A surface that mixes greasy side chains with exposed polar groups poses a double problem: a binder must cover the first closely while giving the second hydrogen bonds to replace those made with water. The site here, on a stress responsive protein from Bacillales, is such a surface, built from helices, strands and loops.

The target sequence, which may be one domain of the protein, is: MNTSNIKHMVVFKLHGGKNNANAEQFLKISEEELTTIPGVEQFEVLRQVSAKADYDYGFSMVFANQAAYEAYNNHPVHTQYVAERWMKEVSSFQEIDFQIFE

The starting design, a three-helix minibinder of 77 residues, is: SYRERALRRLKEILDGAKENMENNGVDPDAEEYDPRENPPASAFLRLRDLYERAEKADPEEFRRTMEEVLDILRNMV

Predicted structure:
């Protein structure tokens, strides 16, 4: 709807892939912590269903504009989450950000 | 001091990440990791180098070094 909206996506693997025993807890805690950050909307935890891709999970969220996205990146909850959760559990990832084309 | 607290916090982050890398068969003593294939391990090595630089830095270099640390952390997820 709004061309300023940013859909921020990340696709990732956990150590050990789909057999990671902590995957459900990691996904749940990630949603709980990241959704406390102001400006995070439409947060979704995603499962890979394509045989063509090499990432097992994803997160998707929406920011109203670039300023909201930058505030998310700079928020202390985000920085702490990265340092204590993301760097610990994630073996590889790719970030993908979109806006409505028109 | 602010400097001492920041260095202690970064050291704690690095120690925790190193332990997790070891537990998961990721070598924390590797010379490099491809940031496209192993972004978290690559970030660990960069943060460790910045920590060592920050330990020896004068106040102006310390500030710039800590800005680089924050840039690394905020540009993940």

None of these binders has been made or assayed, so structures and outcomes alike are predictions. Each step compares a variant with the running best, initially the starting design. Target residues are marked as such, and all others belong to the binder.

Step 1 pairs N20S in helix 1 with P40I in helix 2. N20 rests against target K88, and P40 against target V90, S91 and F93. When both changes are introduced, the predicted complex is far tighter, and this becomes the running best. S20 hydrogen-bonds to the backbone of target K88, while I40 covers target M87, V90 and F93. Isoleucine plausibly fills this hydrophobic patch better than proline, though this step cannot divide the credit.

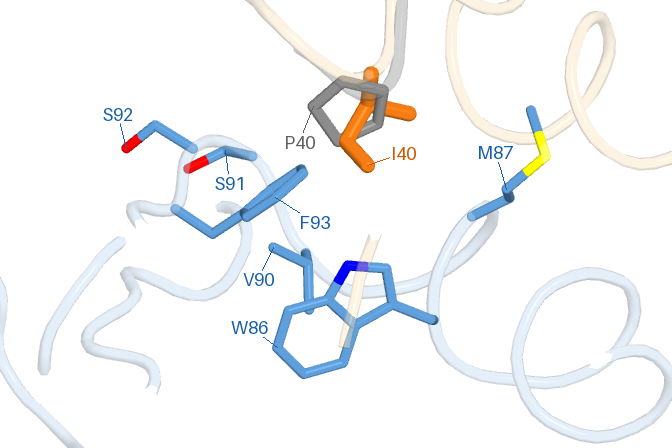
P40I, with the old side chain in gray, the new one in orange, and target residues including M87, V90 and F93 in blue. In every panel, a dashed line is a polar contact in that particular model; a bond that most other predictions lack is treated as absent in the text.

Step 2 tries I13T and I40A. I13, in helix 1, touches target A83, and I40 covers the patch just described. The predicted outcome for engagement of the target is a loss. T13 hydrogen-bonds to the backbone of target A83 and reaches target M87, but A40 meets only target S91, and R9 loses its salt bridge to target E84. Uncovering the patch is a likely cost, although either change could contribute.

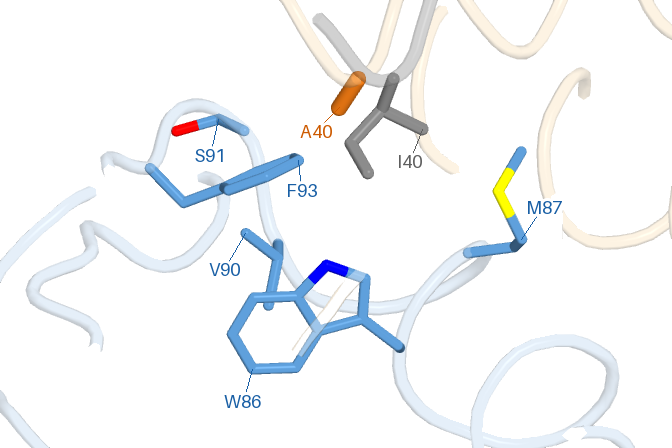
I40A beside target M87, V90, S91 and F93.

Step 3 makes M76W in the C-terminal tail, where methionine nestles among target V82, W86, M87 and F93. Put simply, the change is predicted to make this binder stick far less tightly. Tryptophan keeps those neighbours and even adds a backbone hydrogen bond to target H78, so the contacts do not explain the loss. Perhaps a rigid double ring fits poorly where a flexible chain can adapt.

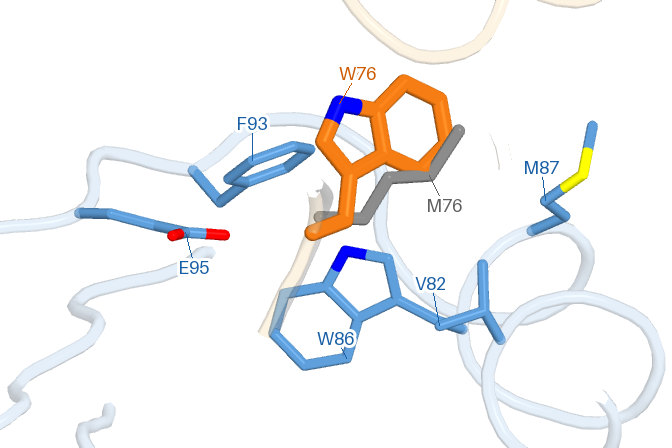
M76W among target V82, W86, M87 and F93.

Step 4 makes N75S at the end of helix 3, where asparagine only grazes target F93 and E95. With serine introduced, the modelled complex is tighter, and the change joins the running best. S75 itself hardly meets the target, but the backbones of M76 and V77 gain hydrogen bonds to target H78 and E95, respectively. The smaller residue may let the tail settle.

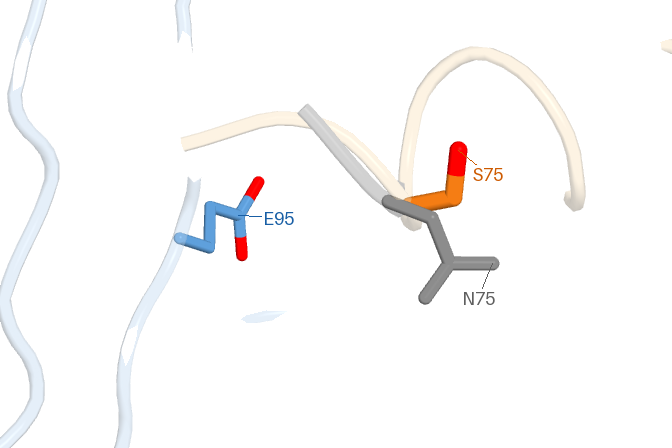
N75S near target E95.

Step 5 combines R9P and L47Y. R9, in helix 1, forms a salt bridge with target E84, and L47, in helix 2, brushes target M87. The computed outcome for engagement is a large loss. Neither new residue holds a lasting contact. The salt bridge is gone, and proline, lacking a backbone NH, probably disturbs the helix, though tyrosine may share the blame.

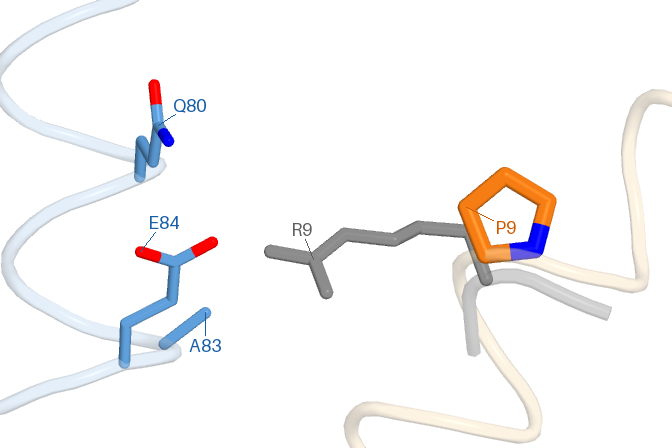
R9P opposite target Q80, A83 and E84.

Step 6 brings A43S and M76R. A43, in helix 2, touches target M87, which also lines the pocket around M76. In short, the binder is expected to stick far less tightly. S43 keeps its contact, while R76 lies against target V82 and F93 and makes a backbone hydrogen bond to target W86, but leaves target M87. Placing a charge among nonpolar groups is probably costly.

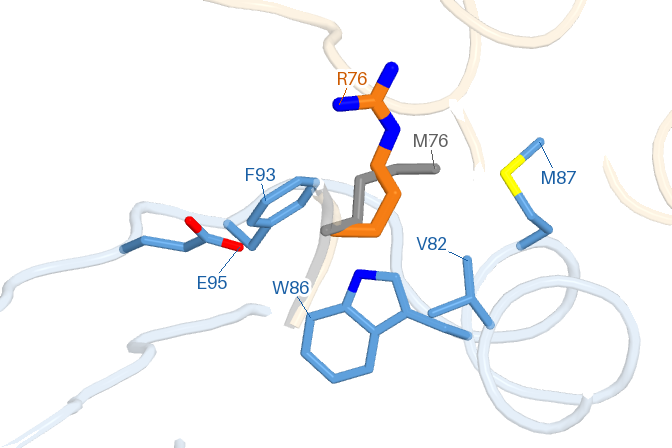
M76R among target V82, W86, M87 and F93.

Step 7 tries P39S and V77R. P39, in helix 2, leans on target S92 and F93. The terminal V77 touches target Y81 and W86, its backbone hydrogen-bonded to target H8, Y72 and E95. When both changes are introduced, the predicted complex is far weaker. S39 makes only glancing contact, while R77 forms hydrogen bonds to target H8, Y69 and N73 and a salt bridge to target E95. These attractive-looking bonds may not repay the loss of the backbone anchoring.

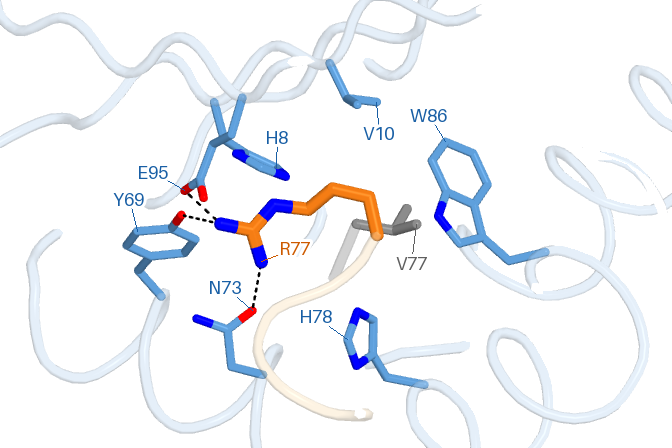
V77R with target H8, Y69, N73, W86 and E95.

Step 8 makes S20N, restoring asparagine where serine bonds to the backbone of target K88. The predicted outcome for engagement is essentially no change, so serine stays. N20 bonds instead to the backbones of target M87 and V90, while contacts elsewhere are both gained and lost. Since either residue serves here, P40I probably supplies most of the gain in step 1.

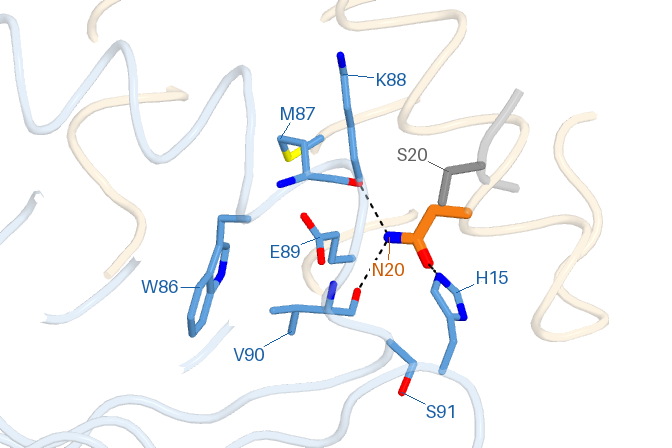
S20N beside target M87, K88 and V90.

Step 9 pairs G16W with M76Y. G16, in helix 1, skims target K88, and M76 occupies its hydrophobic pocket. Put simply, the pair makes the modelled binder hold far less tightly. W16 reaches target E84, and Y76 loses touch with target W86. This fits the idea that the pocket disfavors aromatic rings, although the effect of W16 is not separated out.

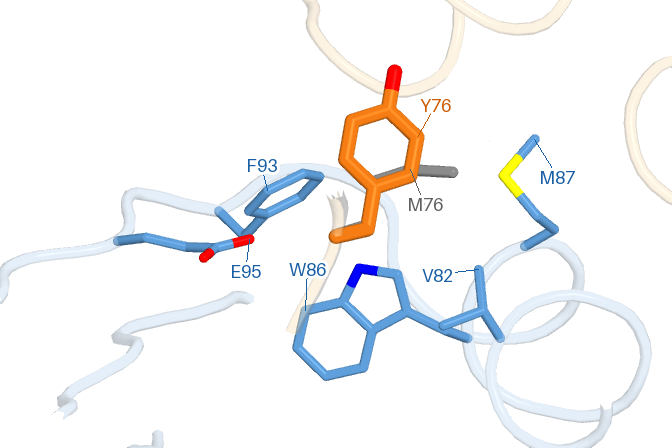
M76Y among target V82, W86, M87 and F93.

Step 10 makes N23E at a helix 1 position with no persistent target contact. With glutamate introduced, the predicted complex is about as tight as before, and the change is not kept. E23 finds no partner either, so its charge presumably stays in water.

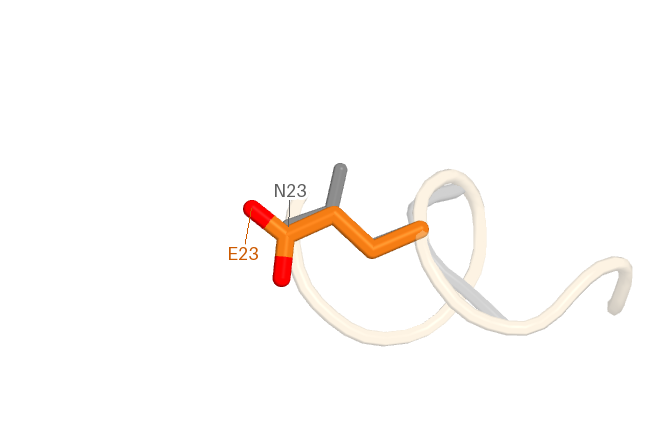
N23E, with no target residue close enough to draw.

Step 11 makes P39T, replacing the ring that lies against target S92 and F93. The computed effect on engagement is negligible, and proline stays. T39 touches this strand only lightly, but N38 gains a backbone-to-backbone hydrogen bond with target F93, which may compensate. Such tolerance hints that V77R is the larger problem in step 7.

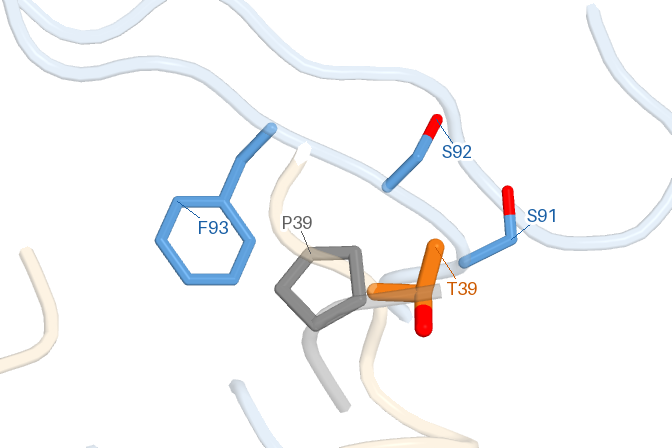
P39T alongside target S91, S92 and F93.

Step 12 makes L73V in helix 3, where leucine sits on target T79 and V82. In plain terms, the binder is predicted to stick less tightly. Valine has the same partners, so any explanation is tentative: it is shorter and less comfortable in a helix, and may cover them less snugly.

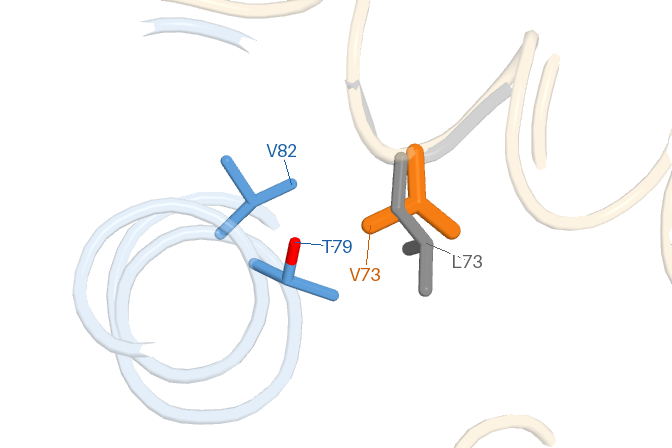
L73V facing target T79 and V82.

Step 13 makes L70D, a turn earlier in helix 3, where leucine has no sustained contact with the target. When aspartate is introduced, the modelled complex is weaker. D70 has no such contact either, so the cause seems indirect. Aspartate is a poor helix former and may unsettle the segment that presents the tail.

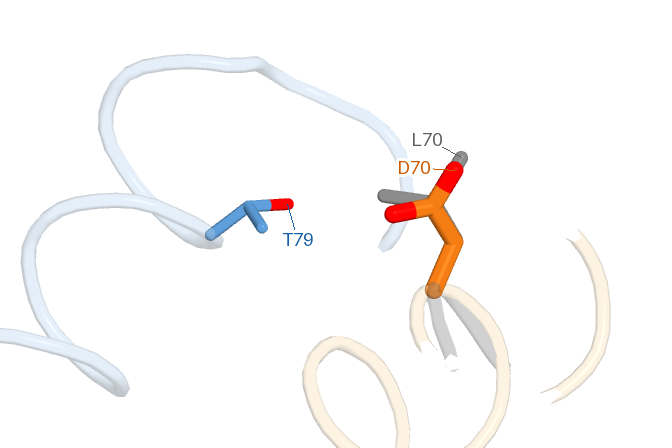
L70D near target T79.

Step 14 combines L73W and R74H. L73 meets target T79 and V82, while R74 lies along target N73 and N74, hydrogen-bonding to the latter. The predicted outcome for engagement is a large loss. H74 preserves the arginine's contacts, whereas W73 trades target V82 for target A83. Excess bulk at position 73 is a reasonable suspect, but neither change is tested alone.

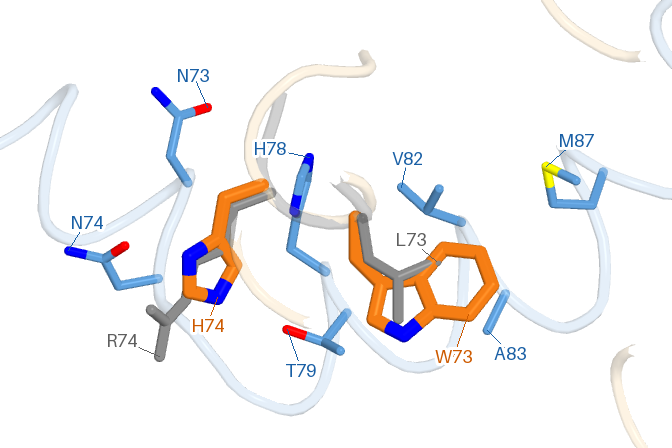
R74H and L73W with target N73, N74, T79, V82 and A83.

Step 15 tries S20Q and E37Y. S20 bonds to the backbone of target K88, and the loop residue E37 just reaches target S92. Put simply, the binder is expected to stick less tightly. Q20 touches target H15 and K88 without a backbone hydrogen bond, and Y37 remains peripheral. Glutamine may be too long to bond as serine and asparagine do.

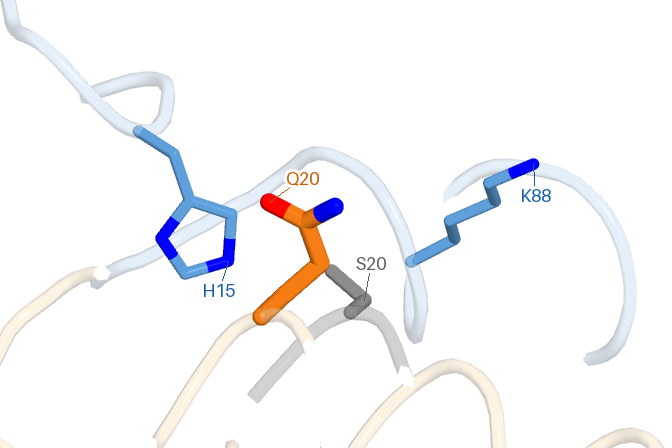
S20Q beside target H15 and K88.

Step 16 combines I13T and S20N, at positions touching target A83 and K88, respectively. When both are introduced, the predicted complex is tighter, and this becomes the running best. T13 hydrogen-bonds to the backbone of target A83 and contacts target M87, while N20 bonds to the backbones of target M87 and V90. A17 also settles against target M87. Because S20N alone is neutral, threonine appears to help, at least alongside N20, which points to I40A as the liability in step 2.

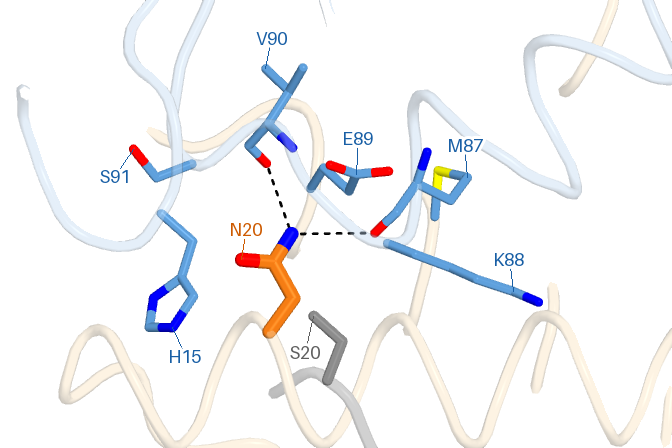
S20N with target M87, K88, E89 and V90.

Step 17 pairs L70V with M76W. L70 now grazes target T79, and M76 contacts target V82, M87 and F93. The computed outcome for engagement is a large loss. V70 remains marginal, and W76 loses target V82. Given step 3, tryptophan is the likelier cause.

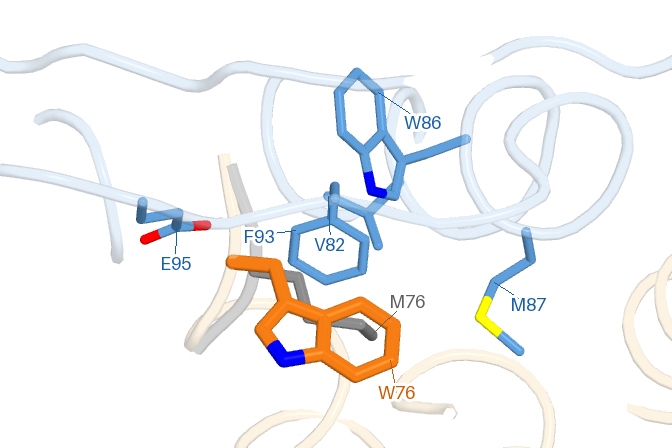
M76W surrounded by target V82, W86, M87 and F93.

Step 18 tries L70Y and R74Y. L70 brushes target T79, and R74 stretches across target N73, N74 and T79. In short, the pair is predicted to make the binder stick far less tightly. Y70 now rests on target T79, while Y74 keeps only the target asparagines. Stiff rings may suit this polar edge poorly, though their separate effects are unknown.

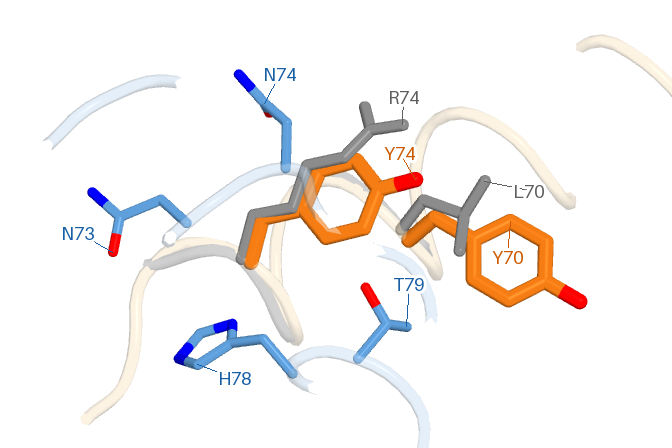
R74Y and L70Y with target N73, N74, H78 and T79.

The best design overall is the one from step 16, predicted to bind far better than the start, with a confidently modelled interface. It carries I13T, P40I and N75S, with position 20 back at asparagine.

Its sequence is: SYRERALRRLKETLDGAKENMENNGVDPDAEEYDPRENPIASAFLRLRDLYERAEKADPEEFRRTMEEVLDILRSMV

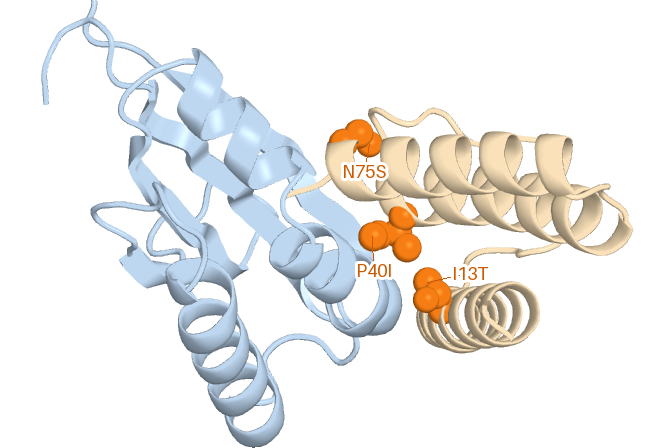
The whole final complex, with the target in pale blue, the binder in pale orange, and side chains that differ from the start as orange spheres.

The predictions favor a binder that covers target V82, W86, M87, V90 and F93 with medium-sized nonpolar side chains: isoleucine at 40, leucine at 73, flexible methionine at 76 and valine at 77. They favor serine at 75, beside a tail whose backbone bonds to target H8, Y72, H78 and E95. Along helix 1, they favor short polar groups that reach exposed target backbone, with threonine at 13 and asparagine at 20 the best pairing tried. Positions 23 and 39 tolerate the single changes made there.

The clearest things to avoid are tryptophan at 76, valine at 73 and aspartate at 70, even though that position lies off the main contact surface. Paired changes also argue, less directly, against tyrosine at 76, arginine at 76 or 77, alanine at 40, proline at 9, glutamine at 20 and aromatic rings along helix 3. In these models, the target rewards close fit and backbone hydrogen bonds more than added bulk or charge.